# Antibody variants against a bacterial transposon-transfer assisting protein

A phenylalanine at the start of a helix lay at the centre of this site on the bacterial transposon-transfer assisting protein, with loops from both chains of an antibody Fv gathered around it. All structures and binding changes described here came from computational prediction, and none was measured at the bench.

Target sequence: MGQFNFEETNLICCYRKKTRADTVAAITAALPHMETEIQELAERTAEKLKKLTEDEFAGLVFLPAEDME

Starting antibody: VH: QVQLVQSGAEVKKPGASVKVSCKGSGYTFTGQSIHWVRQAPGQRLEWIGEIDPGSGYTRYNQKFKGRVTLTVDISASTAYMELSSLRSEDTAVYYCARENFNIFAFDIWGQGTLVTVSS VL: DVVMTQSPLSLPVTPGEPASISCRSSQSPVYGKIRSLVNWYLQKPGQSPQLLIYGASNRFSGVPDRFSGSGSGTDFTLKISRVEAEDVGVYYCMQMLILSFTFGQGTKVEIK

Predicted structure:
């Protein structure tokens, strides 16, 4: 089951760190510098990431469906 | 079977509003996004906006921002597009389409709803 | 604004022969950190669009292997190795970017 749409996945790729916690922190730190529409996307993406465990985050694949697991 | 079924054709006058429904079946409605796309006669496909039923997140093509509202009724597995302040150039077939989160493409499309705007 | 430009806009073909449709983006799908995807759709006469190719080169389930996609950067191609009568319709490329989902003009494929 996919958890993230294209725009959310793209945002995660832009700020991805080794851990979920650090990725959320990177997105949050960037929020003040984002345009309003991106900011709304980023906030929702961070909320969805917070619901993952670190193991679930480590298993995310950010390529097209053939390369995503 | 996975499908999106849209409401029937509409005839409207300039200045009115239209609300088109899109009922999803055969899949988990909250697990995928719904996009809206229109096609005026003889024209290309044009993206209108999207809604994620699971989160309520919406985003709109700037061309339509302020005139379009996307909503969902999760209990009915139905998405809605409301377009206000209609003009003759809004005459088009309006489609809903599912974004498949595994492939990032519109893999299921509704049958389309013709909206005709005429005085 | 991203503009997707298709060529040709009209493509009469003889059944059994190959067809090739190109699509060019005014903006690279992979720009900076932002990823984009290019997908291909077919709208048969009187029908809704249907997905053919996703992620530039992946055939969607049930799509015959005579369809193939390729390309990267700003230039993308859809090929039909041997056109069949059922392949007539309008082919659209579409680019997905953050804040921008844009279709090409369409390429009408018809039997001559």
């Amino acid at each position: 089951m996919g958890q993230f749409n294209f725009e959310e996945t793209n945002l995660i790729c832009c700020y991805r760190k080794k851990t979920r916690a650090d990725t959320v922190a990177a997105i949050t730190a960037a929020l003040p510098h984002m345009e309003t529409e991106i900011q709304e996307l980023a906030e929702r993406t961070a909320e969805k990431l917070k619901k993952l465990t670190e193991d679930e985050f480590a298993g995310l694949v950010f390529l097209p469906a053939e390369d995503m697991e | 079977q996975v499908q999106l079924v849209q409401s029937g054709a509409e005839v409207k006058k300039p200045g009115a509003s239209v609300k088109v429904s899109c009922k999803g079946s055969g899949y988990t409605f909250t697990g995928q996004s719904i996009h809206w796309v229109r096609q005026a006669p003889g024209q290309r496909l044009e993206w209108i906006g999207e809604i994620d039923p699971g989160s309520g997140y919406t985003r709109y093509n700037q061309k339509f921002k302020g005139r379009v509202t996307l909503t969902v009724d999760i209990s009915a597995s139905t998405a809605y597009m409301e377009l206000s302040s209609l003009r003759s150039e809004d005459t088009a077939v309006y489609y809903c389409a599912r974004e498949n989160f595994n492939i990032f493409a519109f893999d299921i499309w509704g049958q389309g709803t013709l909206v005709t705007v005429s005085s | 604004d991203v503009v997707m430009t298709q060529s040709p806009l009209s493509l009469p073909v003889t059944p059994g022969e190959p067809a090739s449709i190109s699509c060019r983006s005014s903006q690279s799908p992979v720009y900076g950190k932002i990823r984009s995807l290019v997908n291909w759709y077919l709208q048969k006469p009187g029908q809704s669009p249907q997905l053919l190719i996703y992620g530039a080169s992946n055939r969607f389930s049930g799509v015959p292997d005579r369809f193939s996609g390729s390309g990267s950067g700003t230039d993308f191609t859809l090929k039909i190795s041997r056109v069949e009568a059922e392949d007539v319709g309008v082919y659209y490329c579409m680019q997905m970017l953050i804040l921008s989902f844009t279709f090409g003009q369409g390429t009408k494929v018809e039997i001559k």

Numbering runs sequentially along each chain. Antibody residues are labelled heavy-chain or light-chain, and the template is the best design so far, on which each round was built and against which it was compared.

## The light-chain loops and the target helices

Round 1 made light-chain I34F in CDR-L1, where isoleucine had only grazed target N10 and C14. The substitution was predicted to boost binding and entered the template. Phenylalanine packed against target N10, L11 and C14, suggesting that the broader ring covered a helical surface the isoleucine could hardly reach.

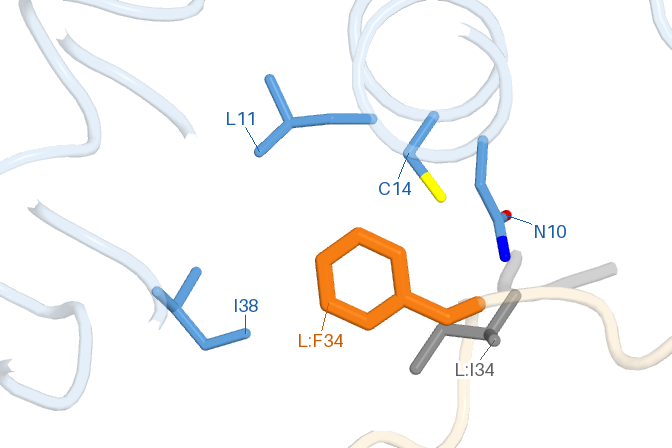
Light-chain I34F beside target N10, L11, C14 and I38, with the old side chain gray, the new one orange and target residues blue. These views use one predicted model apiece and draw its polar contacts as dashes; some don't hold up in repeat predictions, and the text doesn't count them.

Round 2 tried light-chain V30I, at a CDR-L1 position without a persistent target contact. Predicted binding was unchanged, and the template kept valine. Isoleucine also stayed clear of the target, although light-chain R35 picked up a contact with target M68.

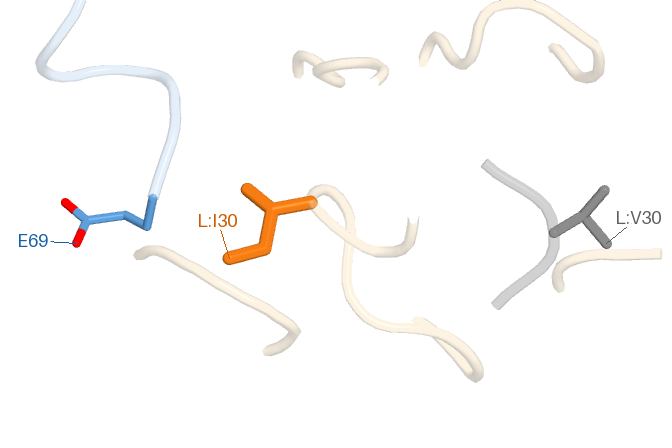
Light-chain V30I with target E69, the old binder overlaid on the new pose.

Round 3 paired heavy-chain S33D in CDR-H1 with light-chain L99R in CDR-L3. The serine had brushed target N5, while the leucine rested against target E37 and I38. The pair was predicted to be tolerated but was not kept. Aspartate hydrogen-bonded to target N5, and arginine formed salt bridges with target E35 and E37. These polar gains may merely have offset the lost leucine packing.

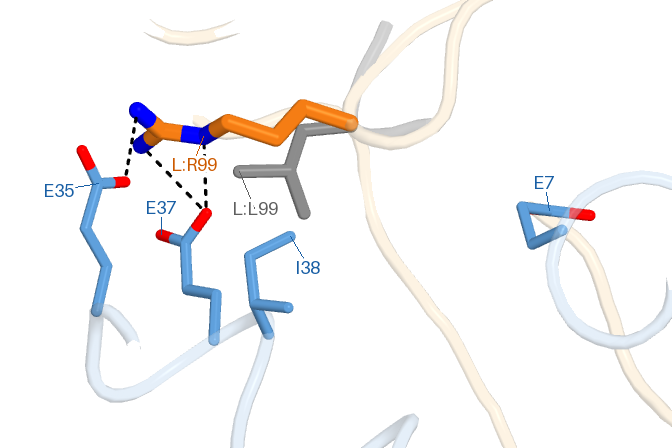
Light-chain L99R with target E7, E35, E37 and I38.

Round 4 combined light-chain F34W and F101M. The first ring had covered target N10, L11 and C14, and the second, in CDR-L3, had met target F6 and E7. The calculation showed no preference, so the template stood. Tryptophan additionally reached target I38, while methionine held E7 but lost F6, possibly an even trade.

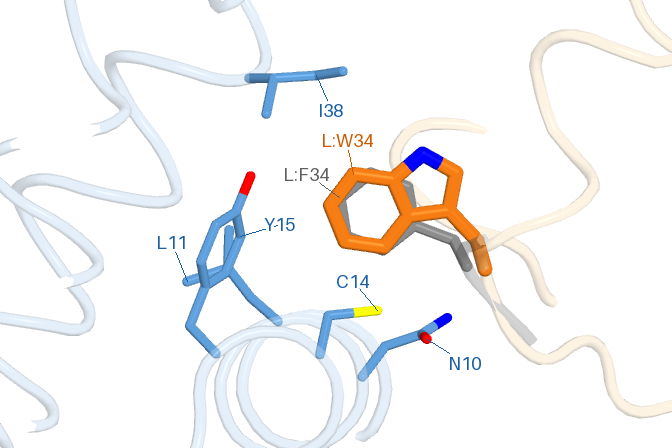
Light-chain F34W with target N10, L11, C14, Y15 and I38.

Round 5 introduced light-chain L97S in CDR-L3, where leucine had made only glancing contact with target F6. The result was a predicted gain, and serine was carried forward. It hardly touched the target either, but neighbouring light-chain I98 now packed against target N10. The smaller residue may have let the loop settle more closely.

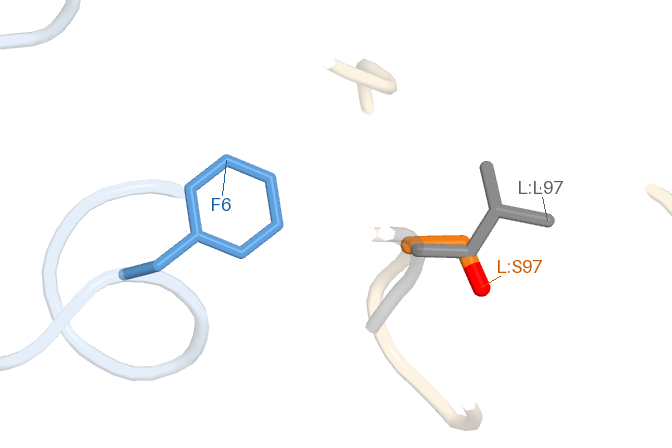
Light-chain L97S beside target F6.

## The heavy-chain aromatic residues

Round 6 tested heavy-chain F104Y in CDR-H3, whose ring had lain against target N5, F6, T9 and L63. Predicted binding stayed level, and phenylalanine was retained. Tyrosine preserved that packing and hydrogen-bonded to target T9, a bond that perhaps only repaid the cost of taking its hydroxyl out of water.

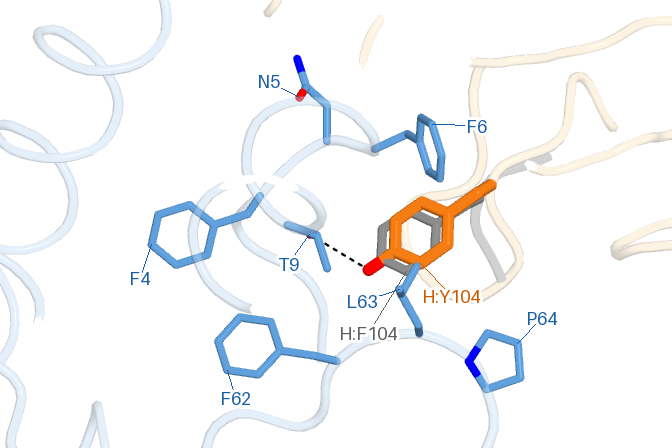
Heavy-chain F104Y with target residues including N5, F6, T9 and L63.

In round 7, heavy-chain F101H replaced the CDR-H3 ring that contacted target Q3, F4 and N5. Histidine was predicted to be tolerated, without displacing the template. It packed against target G2, F4 and N5 and hydrogen-bonded to the G2 backbone. This loop apparently accepted a polar ring as readily as a nonpolar one.

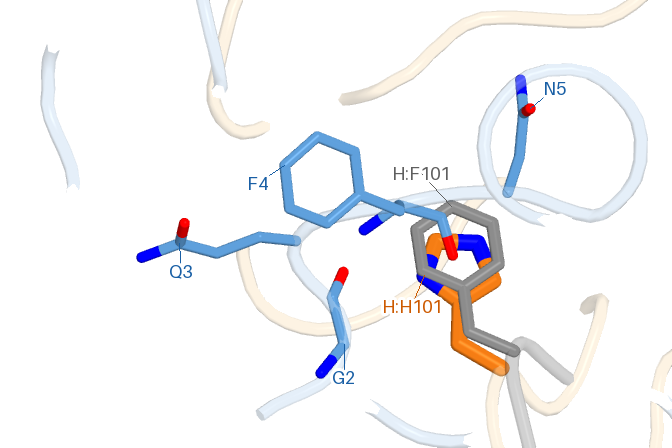
Heavy-chain F101H with target G2, Q3, F4 and N5.

Round 8 made heavy-chain Y57W in CDR-H2, where tyrosine had leaned on target R44. There was neither a predicted gain nor a loss, and tyrosine stayed. Tryptophan touched target L41 as well as R44, but the extra surface seemed to add little.

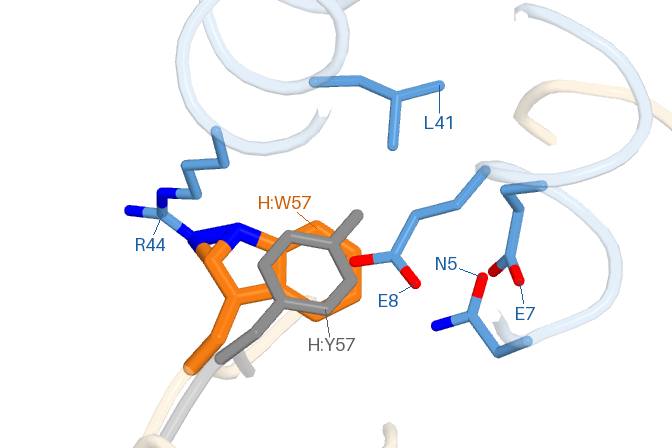
Heavy-chain Y57W with target residues including L41 and R44.

## The surface around target N10 and C14

Round 9 tried light-chain I98M in CDR-L3, where isoleucine had nestled among target E7, N10, I38 and L41. Predicted binding was essentially unchanged, as was the template. Methionine lost target L41, and light-chain K33 and L99 also shed packing. The contacts did not explain why this cost so little.

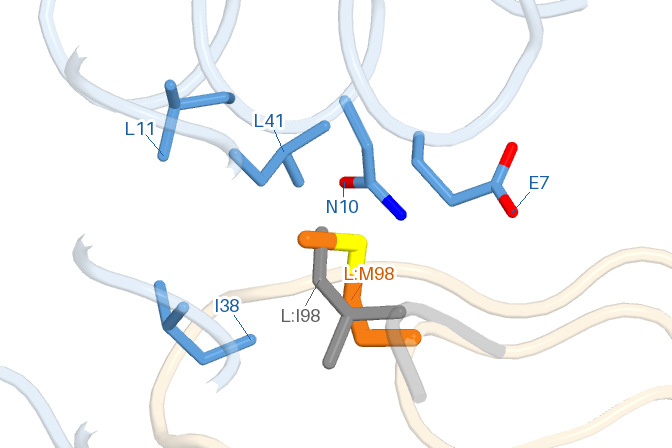
Light-chain I98M with target E7, N10, L11, I38 and L41.

Round 10 joined light-chain K33Y with light-chain S97G. Lysine had packed against target C14 and hydrogen-bonded to its backbone, while serine skimmed target F6. The pair was disfavored by the calculation and dropped. Tyrosine kept the packing without the hydrogen bond, and glycine only grazed target F6 and E7. The missing bond, a more flexible loop or both could have been responsible.

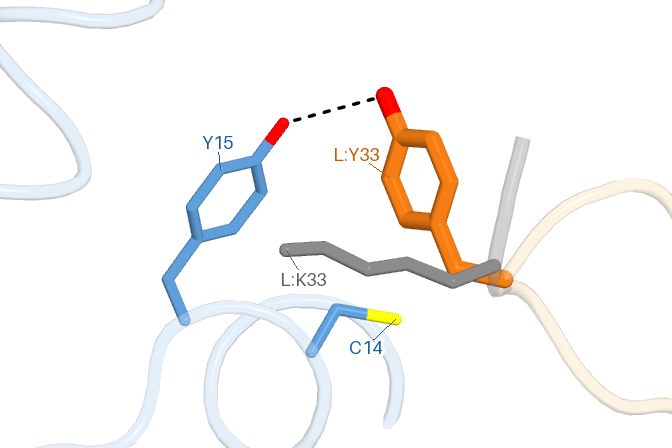
Light-chain K33Y with target C14 and Y15.

Round 11 made light-chain F34T, replacing a ring that by then contacted target N10, L11, C14 and I38. This was predicted to diminish binding, so phenylalanine remained. Threonine reached only target N10 and C14, and CDR-L3 lost some packing too. As with isoleucine earlier, a short branched side chain seemed unable to span this largely hydrophobic patch.

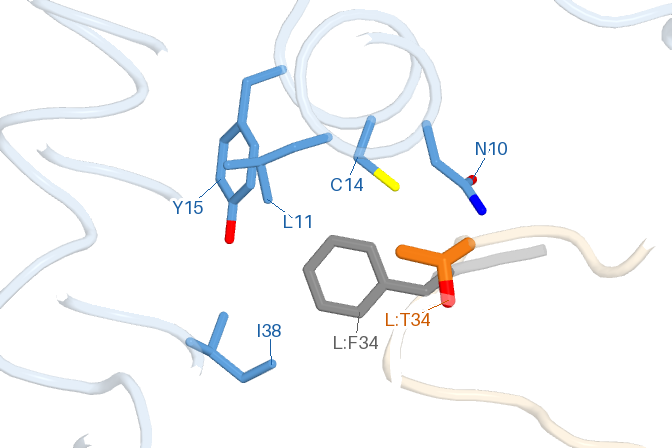
Light-chain F34T with target N10, L11, C14, Y15 and I38.

## The heavy-chain loops around target N5

Round 12 combined heavy-chain S33R and D52N. Serine had lightly touched target N5, and the CDR-H2 aspartate had formed a salt bridge with target K48 while lying near the like-charged E8. A large predicted loss ruled the pair out. The complex could not be modelled with confidence, so crowding by the long arginine remained a conjecture.

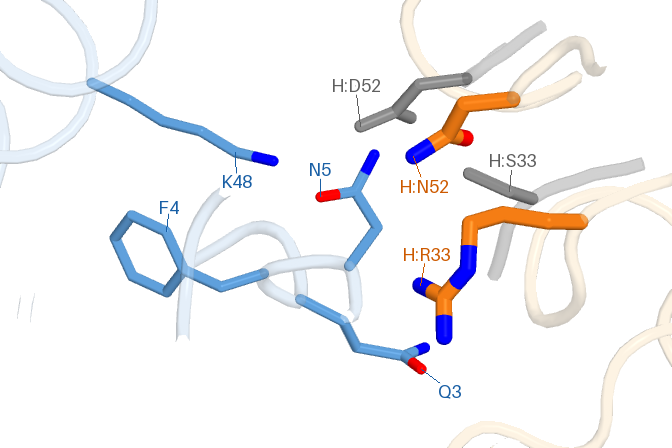
Heavy-chain S33R and D52N with target Q3, F4, N5 and K48.

Round 13 paired heavy-chain D52N with heavy-chain Y57W, altering the partners of target K48 and R44 respectively. Together they were predicted to be tolerated, and the template stood. Asparagine gave up the salt bridge, while tryptophan again met target L41 and R44. This cast suspicion on the arginine in round 12, though it was never tested alone.

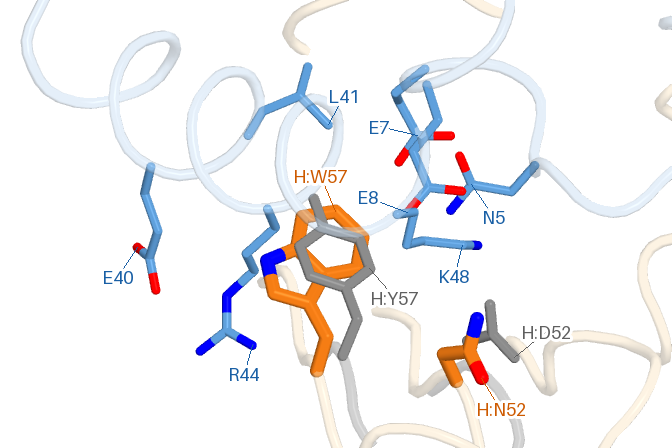
Heavy-chain D52N and Y57W with target residues including E8, L41, R44 and K48.

Round 14 tested heavy-chain F104V, replacing the ring against target N5, F6, T9 and L63. Predicted binding was sharply reduced, and valine was rejected. It touched target F6, L63 and P64 but no longer N5 or T9, and light-chain I98 and L99 each lost packing. Since tyrosine had been tolerated, an aromatic ring was probably needed to bridge the target's helix and the loop bearing L63.

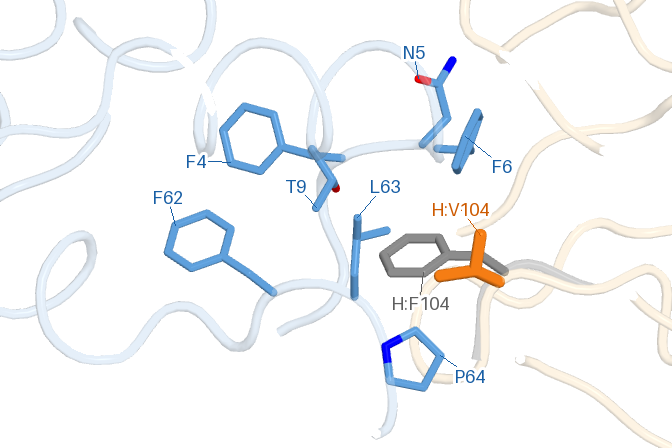
Heavy-chain F104V with target residues including N5, F6, T9, L63 and P64.

Round 15 brought together heavy-chain Q32L and S33D in CDR-H1. Glutamine had made no lasting target contact, and serine had just reached target N5. The pair was predicted to be advantageous, and both joined the template. Aspartate hydrogen-bonded to target N5, leucine remained off the target, and heavy-chain D52 moved away from target E8 and K48. The same hydrogen bond had appeared in round 3 without a net benefit, so neither substitution could be credited alone.

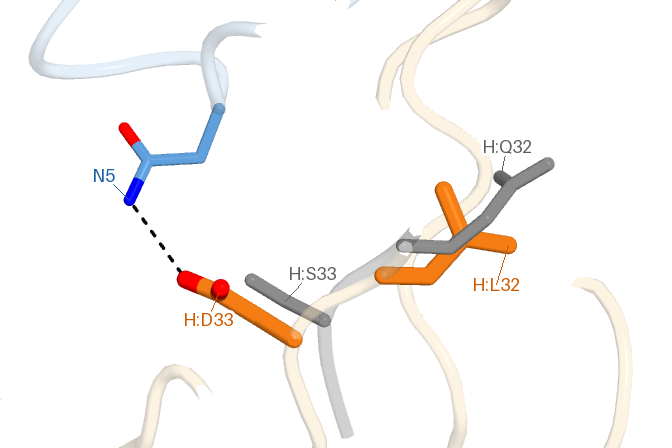
Heavy-chain Q32L and S33D with target N5.

## The light chain near target F6 and E7

Round 16 made light-chain F101R, where phenylalanine had packed against target E7. The substitution was predicted to be damaging and was not kept. Arginine retained that contact and added a salt bridge to E7. Heavy-chain R59 already paired with this glutamate, so burying another charge may have cost more than it returned.

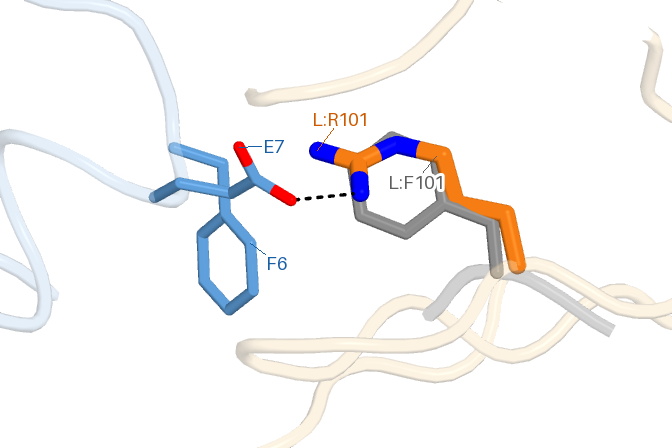
Light-chain F101R with target F6 and E7.

Round 17 combined light-chain N58F in CDR-L2 with light-chain S97V. Asparagine had no regular target partner, and serine had brushed target F6 and E7. A predicted loss left the template as it was. Phenylalanine found no stable contact, valine grazed target F6, and light-chain F34 lost its packing against target Y15. Valine may have shifted the loops, but the two substitutions were not separated.

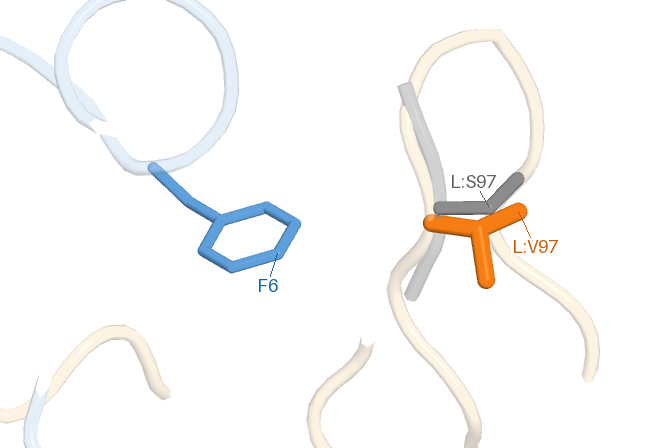
Light-chain S97V beside target F6.

## The whole interface

The best design was the template from round 15, carrying heavy-chain Q32L and S33D with light-chain I34F and L97S. Its predicted binding was greatly improved over the start, and its interface was modelled with confidence.

Final antibody: VH: QVQLVQSGAEVKKPGASVKVSCKGSGYTFTGLDIHWVRQAPGQRLEWIGEIDPGSGYTRYNQKFKGRVTLTVDISASTAYMELSSLRSEDTAVYYCARENFNIFAFDIWGQGTLVTVSS VL: DVVMTQSPLSLPVTPGEPASISCRSSQSPVYGKFRSLVNWYLQKPGQSPQLLIYGASNRFSGVPDRFSGSGSGTDFTLKISRVEAEDVGVYYCMQMSILSFTFGQGTKVEIK

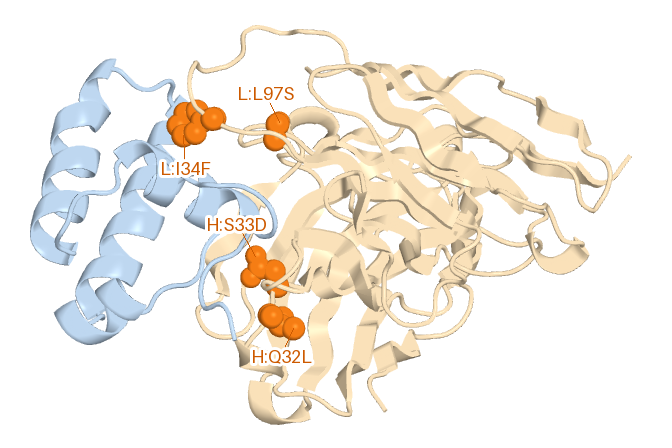
The final complex, with the target pale blue, the binder pale orange and side chains that differ from the start as orange spheres.

The predictions favored two aromatic anchors: heavy-chain position 104 against target N5, F6, T9 and L63, and light-chain position 34 across target N10, L11, C14, Y15 and I38. Around them, they preferred serine at light-chain 97 and the pairing of heavy-chain L32 with D33, the latter hydrogen-bonded to target N5. Heavy-chain 57 and 101 accepted other rings, and light-chain 98 accepted methionine, all without benefit.

The calculations argued against short side chains at either anchor and against arginine at light-chain 101. Less certainly, because the evidence came from pairs, they also disfavored arginine at heavy-chain 33, tyrosine at light-chain 33, phenylalanine at light-chain 58, and glycine or valine at light-chain 97. Keeping both aromatic patches covered appeared to matter more to predicted binding than adding another hydrogen bond or salt bridge.